The target is a pentapeptide repeat-containing protein from the Terrabacteria group, and the sequence used here may be one domain of it.

Target sequence: MTKKLKDKDLRATDFRGAYLIAADMRNTDLRAVNFIGADLRDTDFSGANLSTSMYLTQMQINSAKGDVKTLLPSHIQRPSHWIN

Starting design, a 76-residue minibinder: SFVALLLDTTRKLIEEVYSLPPSSRIIYKPTLESAFNQLKAIYKEQKDSMSEDIQEQIKDVIERLENLLKEIDANN

Co-folded model of the target and the binder:
Amino acid sequence: MTKKLKDKDLRATDFRGAYLIAADMRNTDLRAVNFIGADLRDTDFSGANLSTSMYLTQMQINSAKGDVKTLLPSHIQRPSHWIN
Amino acid sequence: SFVALLLDTTRKLIEEVYSLPPSSRIIYKPTLESAFNQLKAIYKEQKDSMSEDIQEQIKDVIERLENLLKEIDANN
Repeated sequence: MTKKLKDKDLRATDFRGAYLIAADMRNTDLRAVNFIGADLRDTDFSGANLSTSMYLTQMQINSAKGDVKTLLPSHIQRPSHWIN
Repeated sequence: SFVALLLDTTRKLIEEVYSLPPSSRIIYKPTLESAFNQLKAIYKEQKDSMSEDIQEQIKDVIERLENLLKEIDANN
């Protein structure tokens, strides 16, 4: 079951351990969200604001989708496959 | 503020990890590294706008994360 969360304001949500595989999270506000242990494989973060999401790992982001508009915390390198 | 929230939640995370058996703590290594790197970046980017109290709190939590990560590496 794919979660459809597009365009939502999800600030400060606790997604610890969440099953978000292939979730549609386009254009979401994810500031201050807790992503500890969340499964983000193929989650679509295109247009999302993750700039102050907490505890994101490089592996979580590498497994996800995003685009040029996706805002990431400064300690996370933008994956090269997020072109366009 | 976001910095206060991150500091509070990170202190709780550190306590949670210490409550685990040493052999289980490695599971948290990527999360602890993320917290460590995130707090260092925030400190570097924002220290001039921080109170001395907040600067001391960030440095303390960064040091505690570094020590915990070293302990995890030493046990594996």

The structures here are computed, and so is the direction of every binding change; no measurement has confirmed any of them.

Take the starting design as the first reference. Position 38 lies on the binder's helix 2, and Q38D swaps a neutral, polar glutamine for a shorter, negatively charged aspartate. What is the expected effect of Q38D on binding? It is expected to diminish binding, and by a large margin, so the reference stays as it is. In the reference, Q38 hydrogen-bonds to the backbone of the target's S53 and Y55 and packs against the target's H75. With D38, the prediction no longer settles on one way of docking, so there are no new contacts to compare. A likely reason is that the shorter, charged side chain cannot replace what glutamine does here.

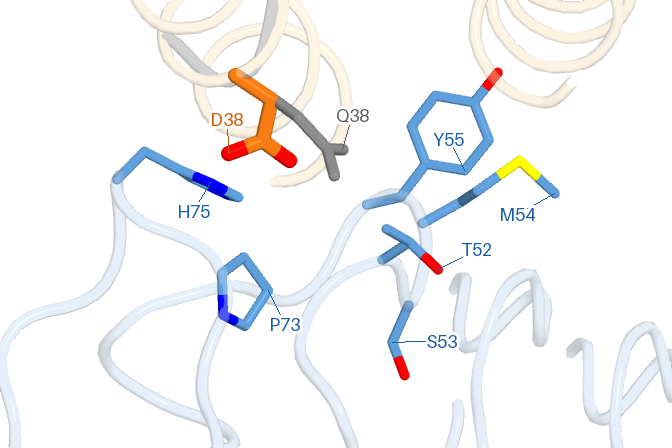
Q38D laid onto the reference's pose, with the old side chain in gray, the new one in orange and target residues including S53, Y55 and H75 in blue. In every panel, a dashed line is a polar contact in that particular model; the text goes by what most predictions agree on, which may be fewer bonds.

Also on helix 2 is A35, one of the smallest side chains a protein can have. The replacement is a long, positively charged lysine. Does binding survive A35K intact? No, it is predicted to weaken greatly, and the variant is set aside. A35 rests against the target's Y55, a large aromatic residue. Once lysine is there, no docked arrangement is predicted with confidence. Lysine brings both bulk and charge to a spot that held a small, nonpolar group, and either could plausibly be the problem; this variant cannot separate them.

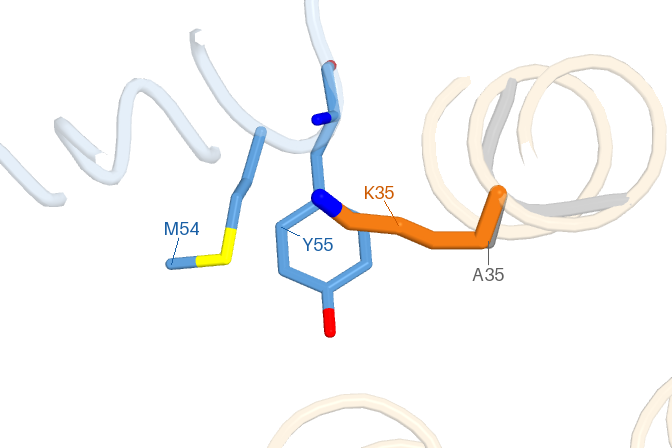
A35K laid onto the reference's pose, beside the target's M54 and Y55.

Now move to helix 1, where L13F exchanges one greasy side chain for another, larger and aromatic. If we introduce L13F, should we expect the binder to improve? No, a steep decline is predicted, and the reference is unchanged. L13 packs on the target's I36 and Y55; F13 keeps I36 but loses Y55. The neighbors shift too. F2 no longer packs on the target's M54, T9 loses its hydrogen bond to Y55, and Y28 loses its hydrogen bond to the target's R16, while T9 gains packing on M54. Phenylalanine is no less greasy than leucine, so its different size and shape are the likelier trouble.

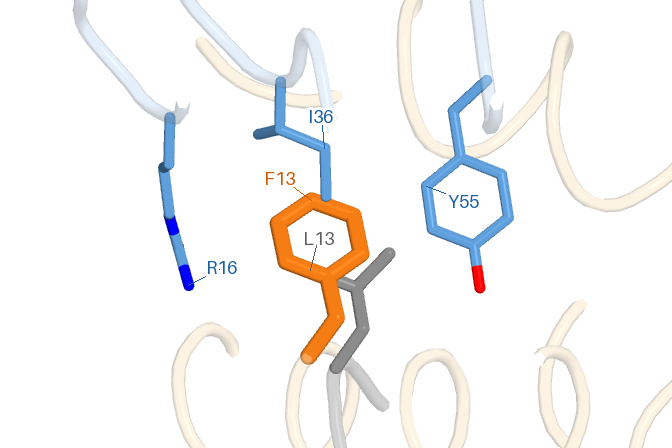
L13F beside the target's R16, I36 and Y55.

Return to position 38, this time with an aromatic side chain that carries no charge and cannot hydrogen-bond. What should we expect Q38F to do to binding? It is expected to diminish it, again by a large margin, and the starting design remains the reference. F38 does find a partner, packing on the target's Y55, but the hydrogen bonds to the backbone of S53 and Y55 are gone, as is the packing on H75. The binder also docks in a different pose, so the comparison is not purely local. Together with Q38D, this suggests that the position favors a side chain that is polar, neutral and as long as glutamine.

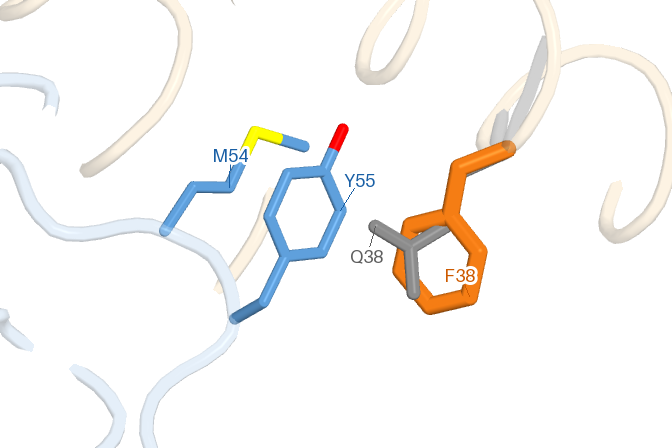
Q38F in its own predicted pose, with the old binder laid onto it, near the target's M54 and Y55.

Position 9, on helix 1, holds a threonine that hydrogen-bonds to the target's Y55. T9D puts a negatively charged aspartate there. Does binding survive T9D intact? Yes, and it is predicted to improve plainly, so this variant becomes the new reference. D9 keeps the hydrogen bond to Y55 and also packs on that residue. Elsewhere there are losses: L5 no longer packs on the target's M54, and Q38 gives up its hydrogen bond to the backbone of Y55. With contacts both gained and lost, the list alone does not explain the predicted gain.

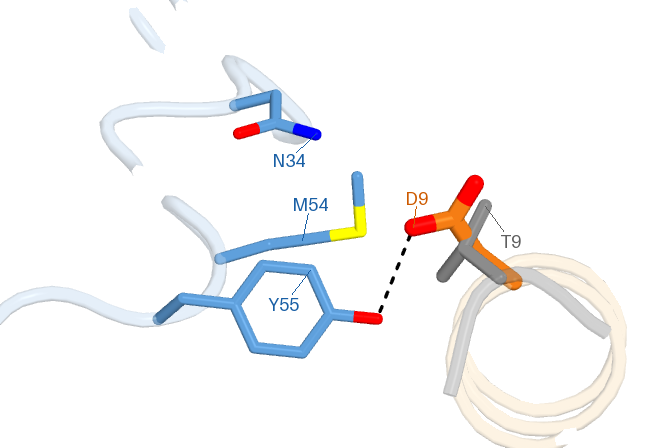
T9D beside the target's N34, M54 and Y55.

With T9D in place, look at L6 on helix 1. L6P brings in proline, the residue least at home inside a helix. If we introduce L6P, should we expect the binder to improve? No, a large decline is predicted, and T9D stays the reference. L6 packs on the target's M54 and Y55, two sizeable side chains. With P6, no docking arrangement is predicted with any confidence. Proline tends to disrupt helices, and it also offers less greasy surface than leucine, so the damage may come from the helix, the contact or both.

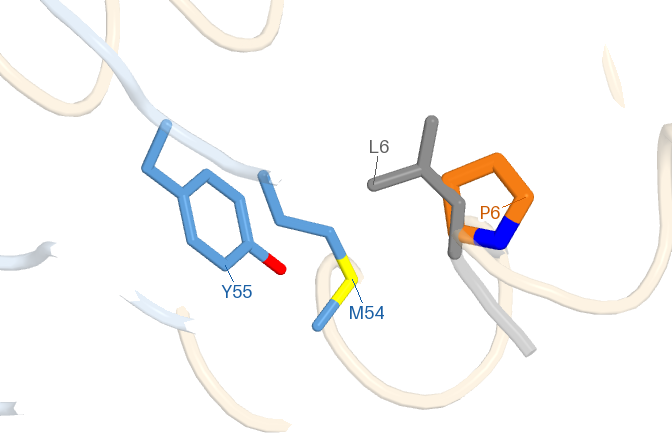
L6P laid onto the reference's pose, beside the target's M54 and Y55.

S34, on helix 2, is small and polar. S34K makes the side chain much longer and gives it a positive charge. What is the expected effect of S34K on binding? It is expected to diminish binding severely, so the reference does not move. The serine is busy for its size: it hydrogen-bonds to the backbone of the target's Y55 and L56, hydrogen-bonds to H75, and packs on Y55. The lysine variant yields no dependable docked pose. Lysine is probably too large for a place that serine fills so closely, though its charge could also contribute.

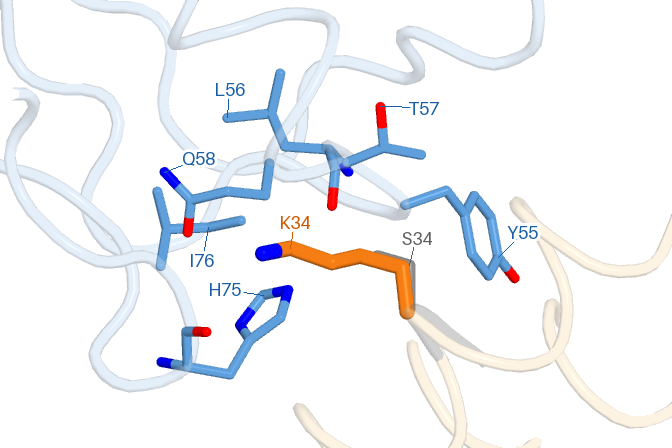
S34K laid onto the reference's pose, with target residues including Y55, L56, T57 and H75.

P30 also belongs to helix 2, and P30A trims it to a simple alanine. Does binding survive P30A intact? Yes, intact: the prediction shows no meaningful change, and the reference is kept. P30 only grazes the target's T57, and A30 does the same. A side chain that contributes so little contact has little to lose, which probably explains why the replacement goes almost unnoticed.

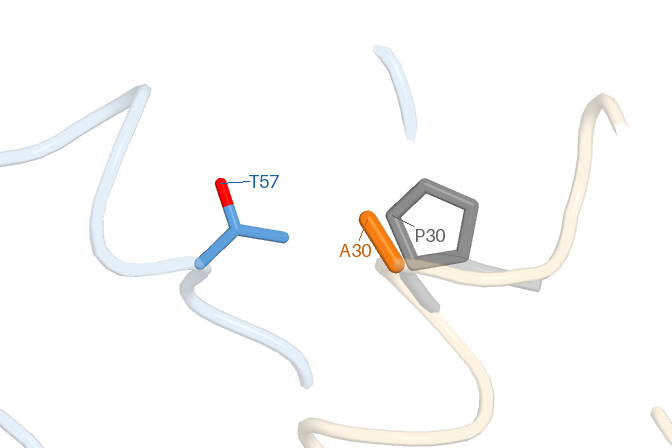
P30A beside the target's T57.

Further along helix 2 is Q46. Q46E keeps the side chain's size nearly the same but adds a negative charge. If we introduce Q46E, should we expect the binder to improve? No, no meaningful change is expected, and T9D remains the reference. Neither Q46 nor E46 holds any lasting contact with the target. A charge placed here seems to have no close partner on the target, favorable or unfavorable.

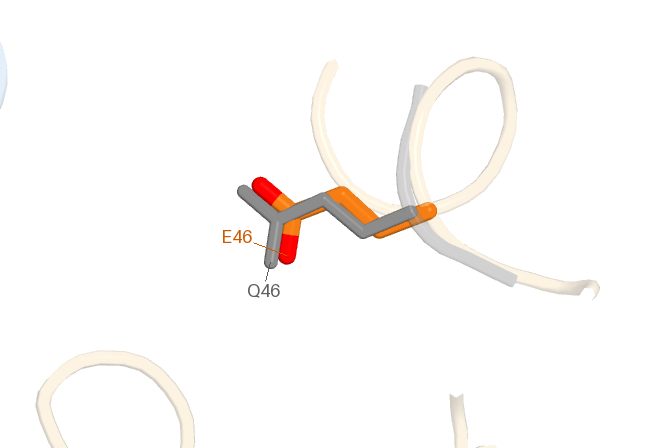
Q46E on the binder, where no target residue is close enough to be drawn.

Helix 3 carries N75, next to the end of the chain. N75A removes its polar group. What should we expect N75A to do to binding? It is expected to have no real effect, and the reference carries on unaltered. Asparagine has no steady contact with the target at this position, and neither does alanine. Since nothing at the interface depends on this side chain, a neutral prediction is unsurprising.

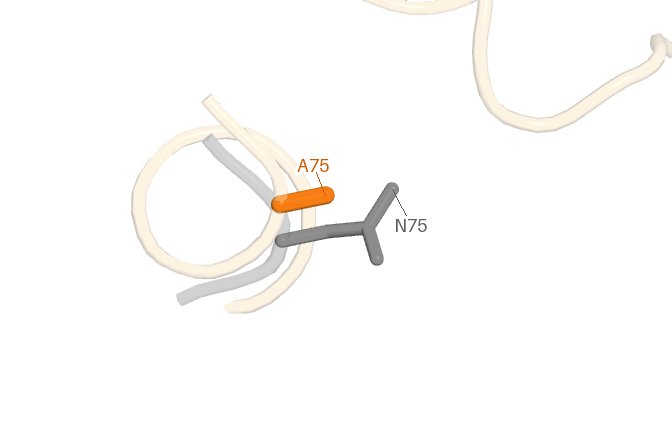
N75A on the binder's helix 3, with no target residue near enough to be drawn.

Back at position 6, the replacement is now a long, positively charged arginine. Does binding survive L6R intact? No, it is predicted to weaken by a wide margin, and the variant is dropped. Leucine's packing on the target's M54 and Y55 has no confident successor, because the prediction does not commit to a docked pose. Arginine is large enough to reach across a surface, so lack of size is hardly the issue; its charge more likely sits poorly where a greasy side chain was packed.

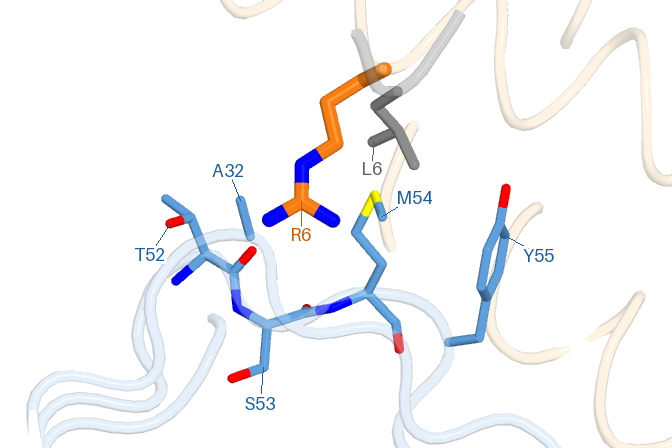
L6R laid onto the reference's pose, near target residues including A32, M54 and Y55.

L13F deserves a second look, because the reference now carries T9D. If we introduce L13F into this version, should we expect the binder to improve? No, a large decline is predicted here as well, and T9D is retained. In this reference, L13 packs on the target's Y55; F13 packs on I36 instead. Y28 again loses its hydrogen bond to the target's R16. S34 loses its hydrogen bond to the backbone of Y55, although it gains packing on T57. In both backgrounds, phenylalanine gives up Y55, which suggests that leucine's size suits this place better.

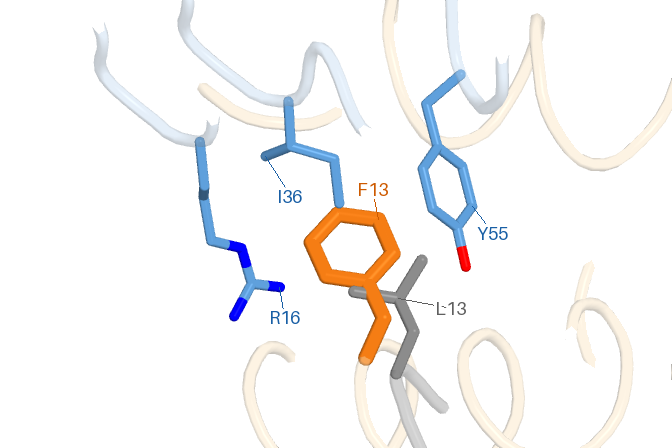
L13F in the T9D background, beside the target's R16, I36 and Y55.

F2 sits near the start of helix 1. F2I keeps the position greasy but replaces an aromatic ring with a smaller, branched side chain. What is the expected effect of F2I on binding? It is expected to diminish binding greatly, so the reference stands. F2 packs on three target residues, A32, T52 and M54, while I2 keeps only T52. Greasiness alone does not appear to be enough; the likely shortfall is isoleucine's smaller size, which leaves less surface to cover the target.

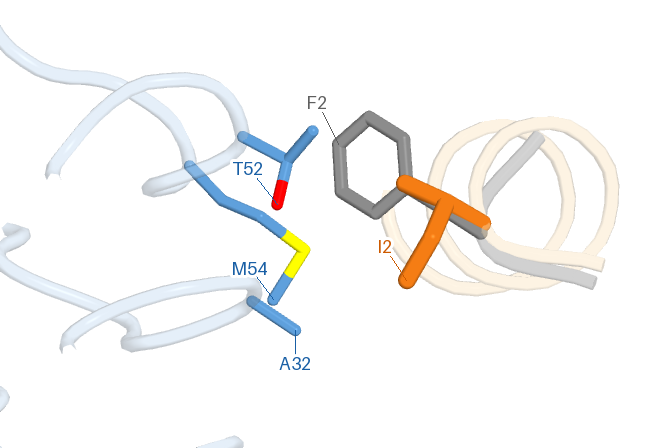
F2I beside the target's A32, T52 and M54.

L5 is on the same helix, and in the current reference it hardly meets the target, only brushing A32. L5F supplies a larger, aromatic side chain. Does binding survive L5F intact? Yes, and a plain improvement is predicted, so the reference now carries T9D/L5F. F5 packs on the target's M54, a contact that L5 lacks in this reference. The bigger greasy side chain probably gains by covering a greasy residue that was within reach but not in use.

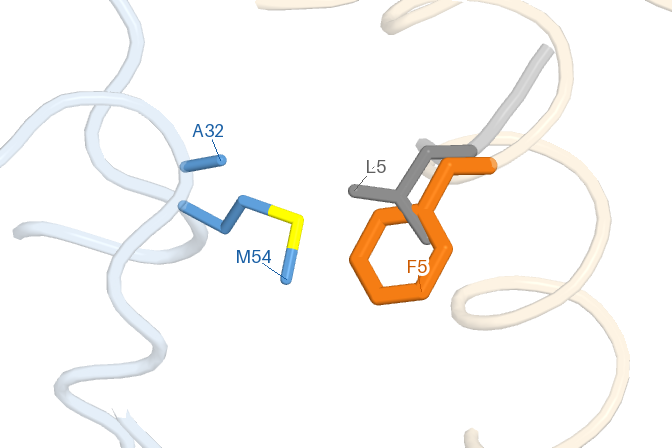
L5F beside the target's A32 and M54.

What about a small, polar side chain at position 6? If we introduce L6N, should we expect the binder to improve? No, a large decline is predicted, and T9D/L5F remains the reference. Leucine packs on the target's M54 and Y55, whereas the asparagine variant has no docked pose the prediction can stand behind. Asparagine carries no charge, so charge cannot be the only thing this position rejects. The loss of greasy surface is a reason that would fit L6N, L6R and L6P alike.

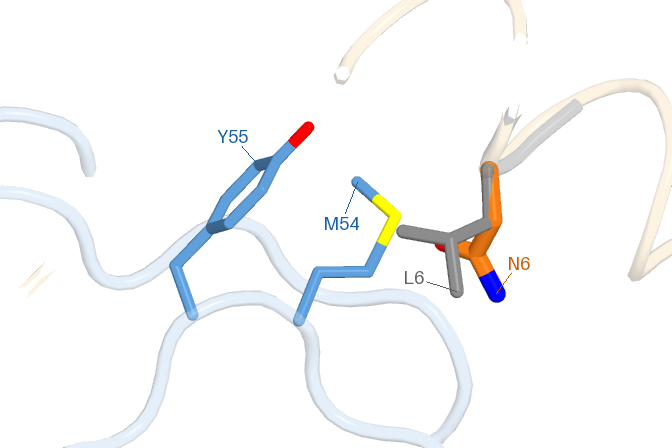
L6N laid onto the reference's pose, beside the target's M54 and Y55.

S34Q revisits helix 2 with a side chain that is polar like serine, and neutral like it, but considerably longer. What should we expect S34Q to do to binding? It is expected to diminish it by a large margin, and the reference is unchanged. S34 packs on the target's Y55 and hydrogen-bonds to the backbone of L56 and to H75. With Q34, none of this is replaced by a confidently predicted arrangement. As glutamine has no charge, the extra size is the reason that best fits both this variant and S34K.

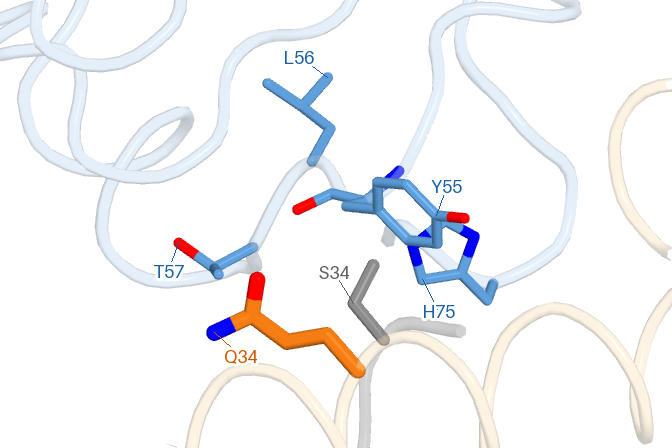
S34Q near the target's Y55, L56, T57 and H75.

T10, on helix 1, reaches the target's Y55 in two ways: its own backbone hydrogen-bonds to that residue, and so does its side chain. T10A can keep only the first. Does binding survive T10A intact? No, it is predicted to weaken greatly, and T9D/L5F is kept. A10 does retain the backbone hydrogen bond. Around it, D9 gains packing on the target's M54, and Q38 gains a hydrogen bond to the backbone of Y55, yet the overall prediction is still poor. The lost side-chain hydrogen bond is the natural suspect.

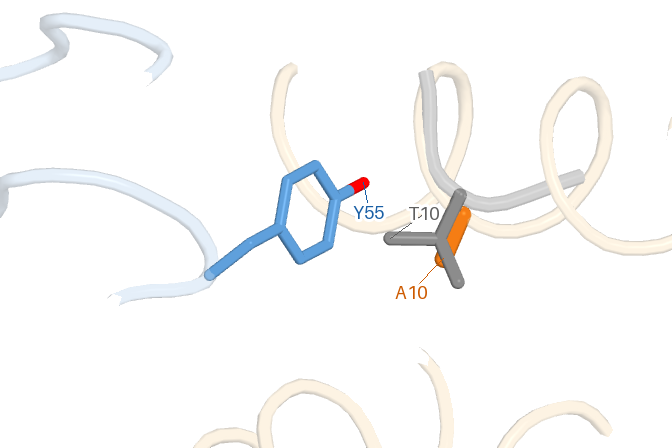
T10A beside the target's Y55.

Position 6 comes up once more, with a side chain that is larger than leucine, aromatic and still greasy. If we introduce L6F, should we expect the binder to improve? Yes, a plain improvement is predicted, and the reference becomes T9D/L5F/L6F. F6 packs on the same two target residues as L6 did, M54 and Y55, and Q38 regains its hydrogen bond to the backbone of Y55. The added greasy surface is a plausible reason, since it suits these neighbors and agrees with the poor predictions for proline, arginine and asparagine.

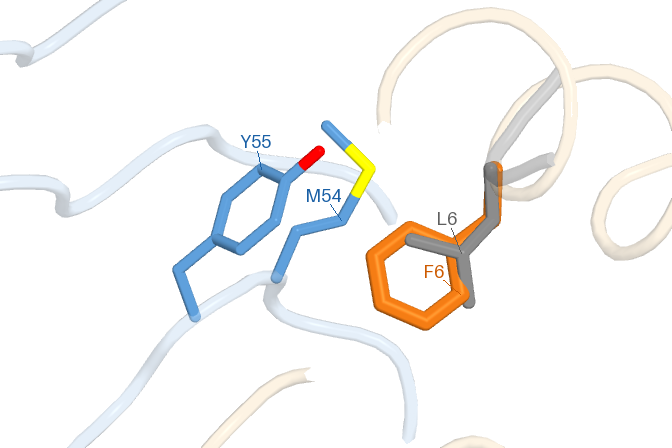
L6F beside the target's M54 and Y55.

Is the negative charge at position 9 essential? D9K tests this by reversing it to a positive one. What is the expected effect of D9K on binding? It is expected to have no meaningful effect, so the reference keeps D9. Aspartate hydrogen-bonds to the target's Y55 and packs on it, while K9 merely skims that residue. The prediction holds steady despite the lost contacts, so neither the negative charge nor this hydrogen bond looks indispensable. The contacts do not say why aspartate was predicted to beat threonine.

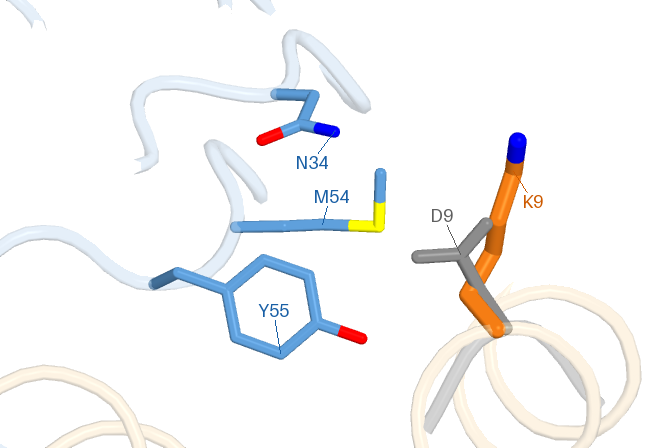
D9K beside the target's N34, M54 and Y55.

The best design overall is therefore T9D/L5F/L6F, predicted to bind far better than the starting design, with a confidently predicted interface.

Final design: SFVAFFLDDTRKLIEEVYSLPPSSRIIYKPTLESAFNQLKAIYKEQKDSMSEDIQEQIKDVIERLENLLKEIDANN

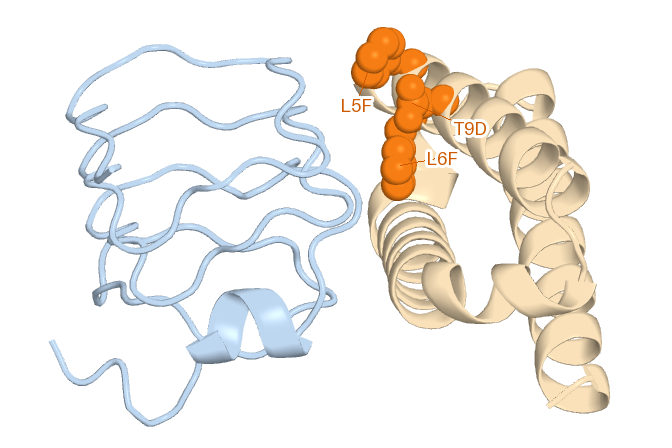
The whole final complex, with the target in pale blue, the binder in pale orange and the side chains that differ from the start as orange spheres.

What does this target want from a binder? The predictions favor a greasy face on helix 1, set against the target's A32, M54 and Y55. Positions 2, 5 and 6 do well with phenylalanine, and position 6 tolerates neither charge, nor asparagine, nor proline. Bigger is not always better, though: position 13 favors leucine, and phenylalanine is predicted to fail there in both backgrounds tried.

Around that face, the predictions favor small or precisely fitting side chains. Position 10 should keep threonine, whose side chain hydrogen-bonds to Y55. On helix 2, position 34 calls for something as small as serine, since both longer replacements fail, and position 35 favors alanine over lysine. Position 38 favors glutamine, which reaches the backbone of S53 and Y55; neither aspartate nor phenylalanine is predicted to stand in for it.

Some lessons are looser. Aspartate is favored over threonine at position 9, but lysine does about as well as aspartate, so no rule about charge follows. Positions 30, 46 and 75 appear free to change, at least in the ways tried. Other contacts are modelled but were never tested by replacement, among them the salt bridge between the binder's E16 and the target's R16, and the hydrogen bond from Y28 to that same arginine. Keeping them is the cautious choice, not a demonstrated need.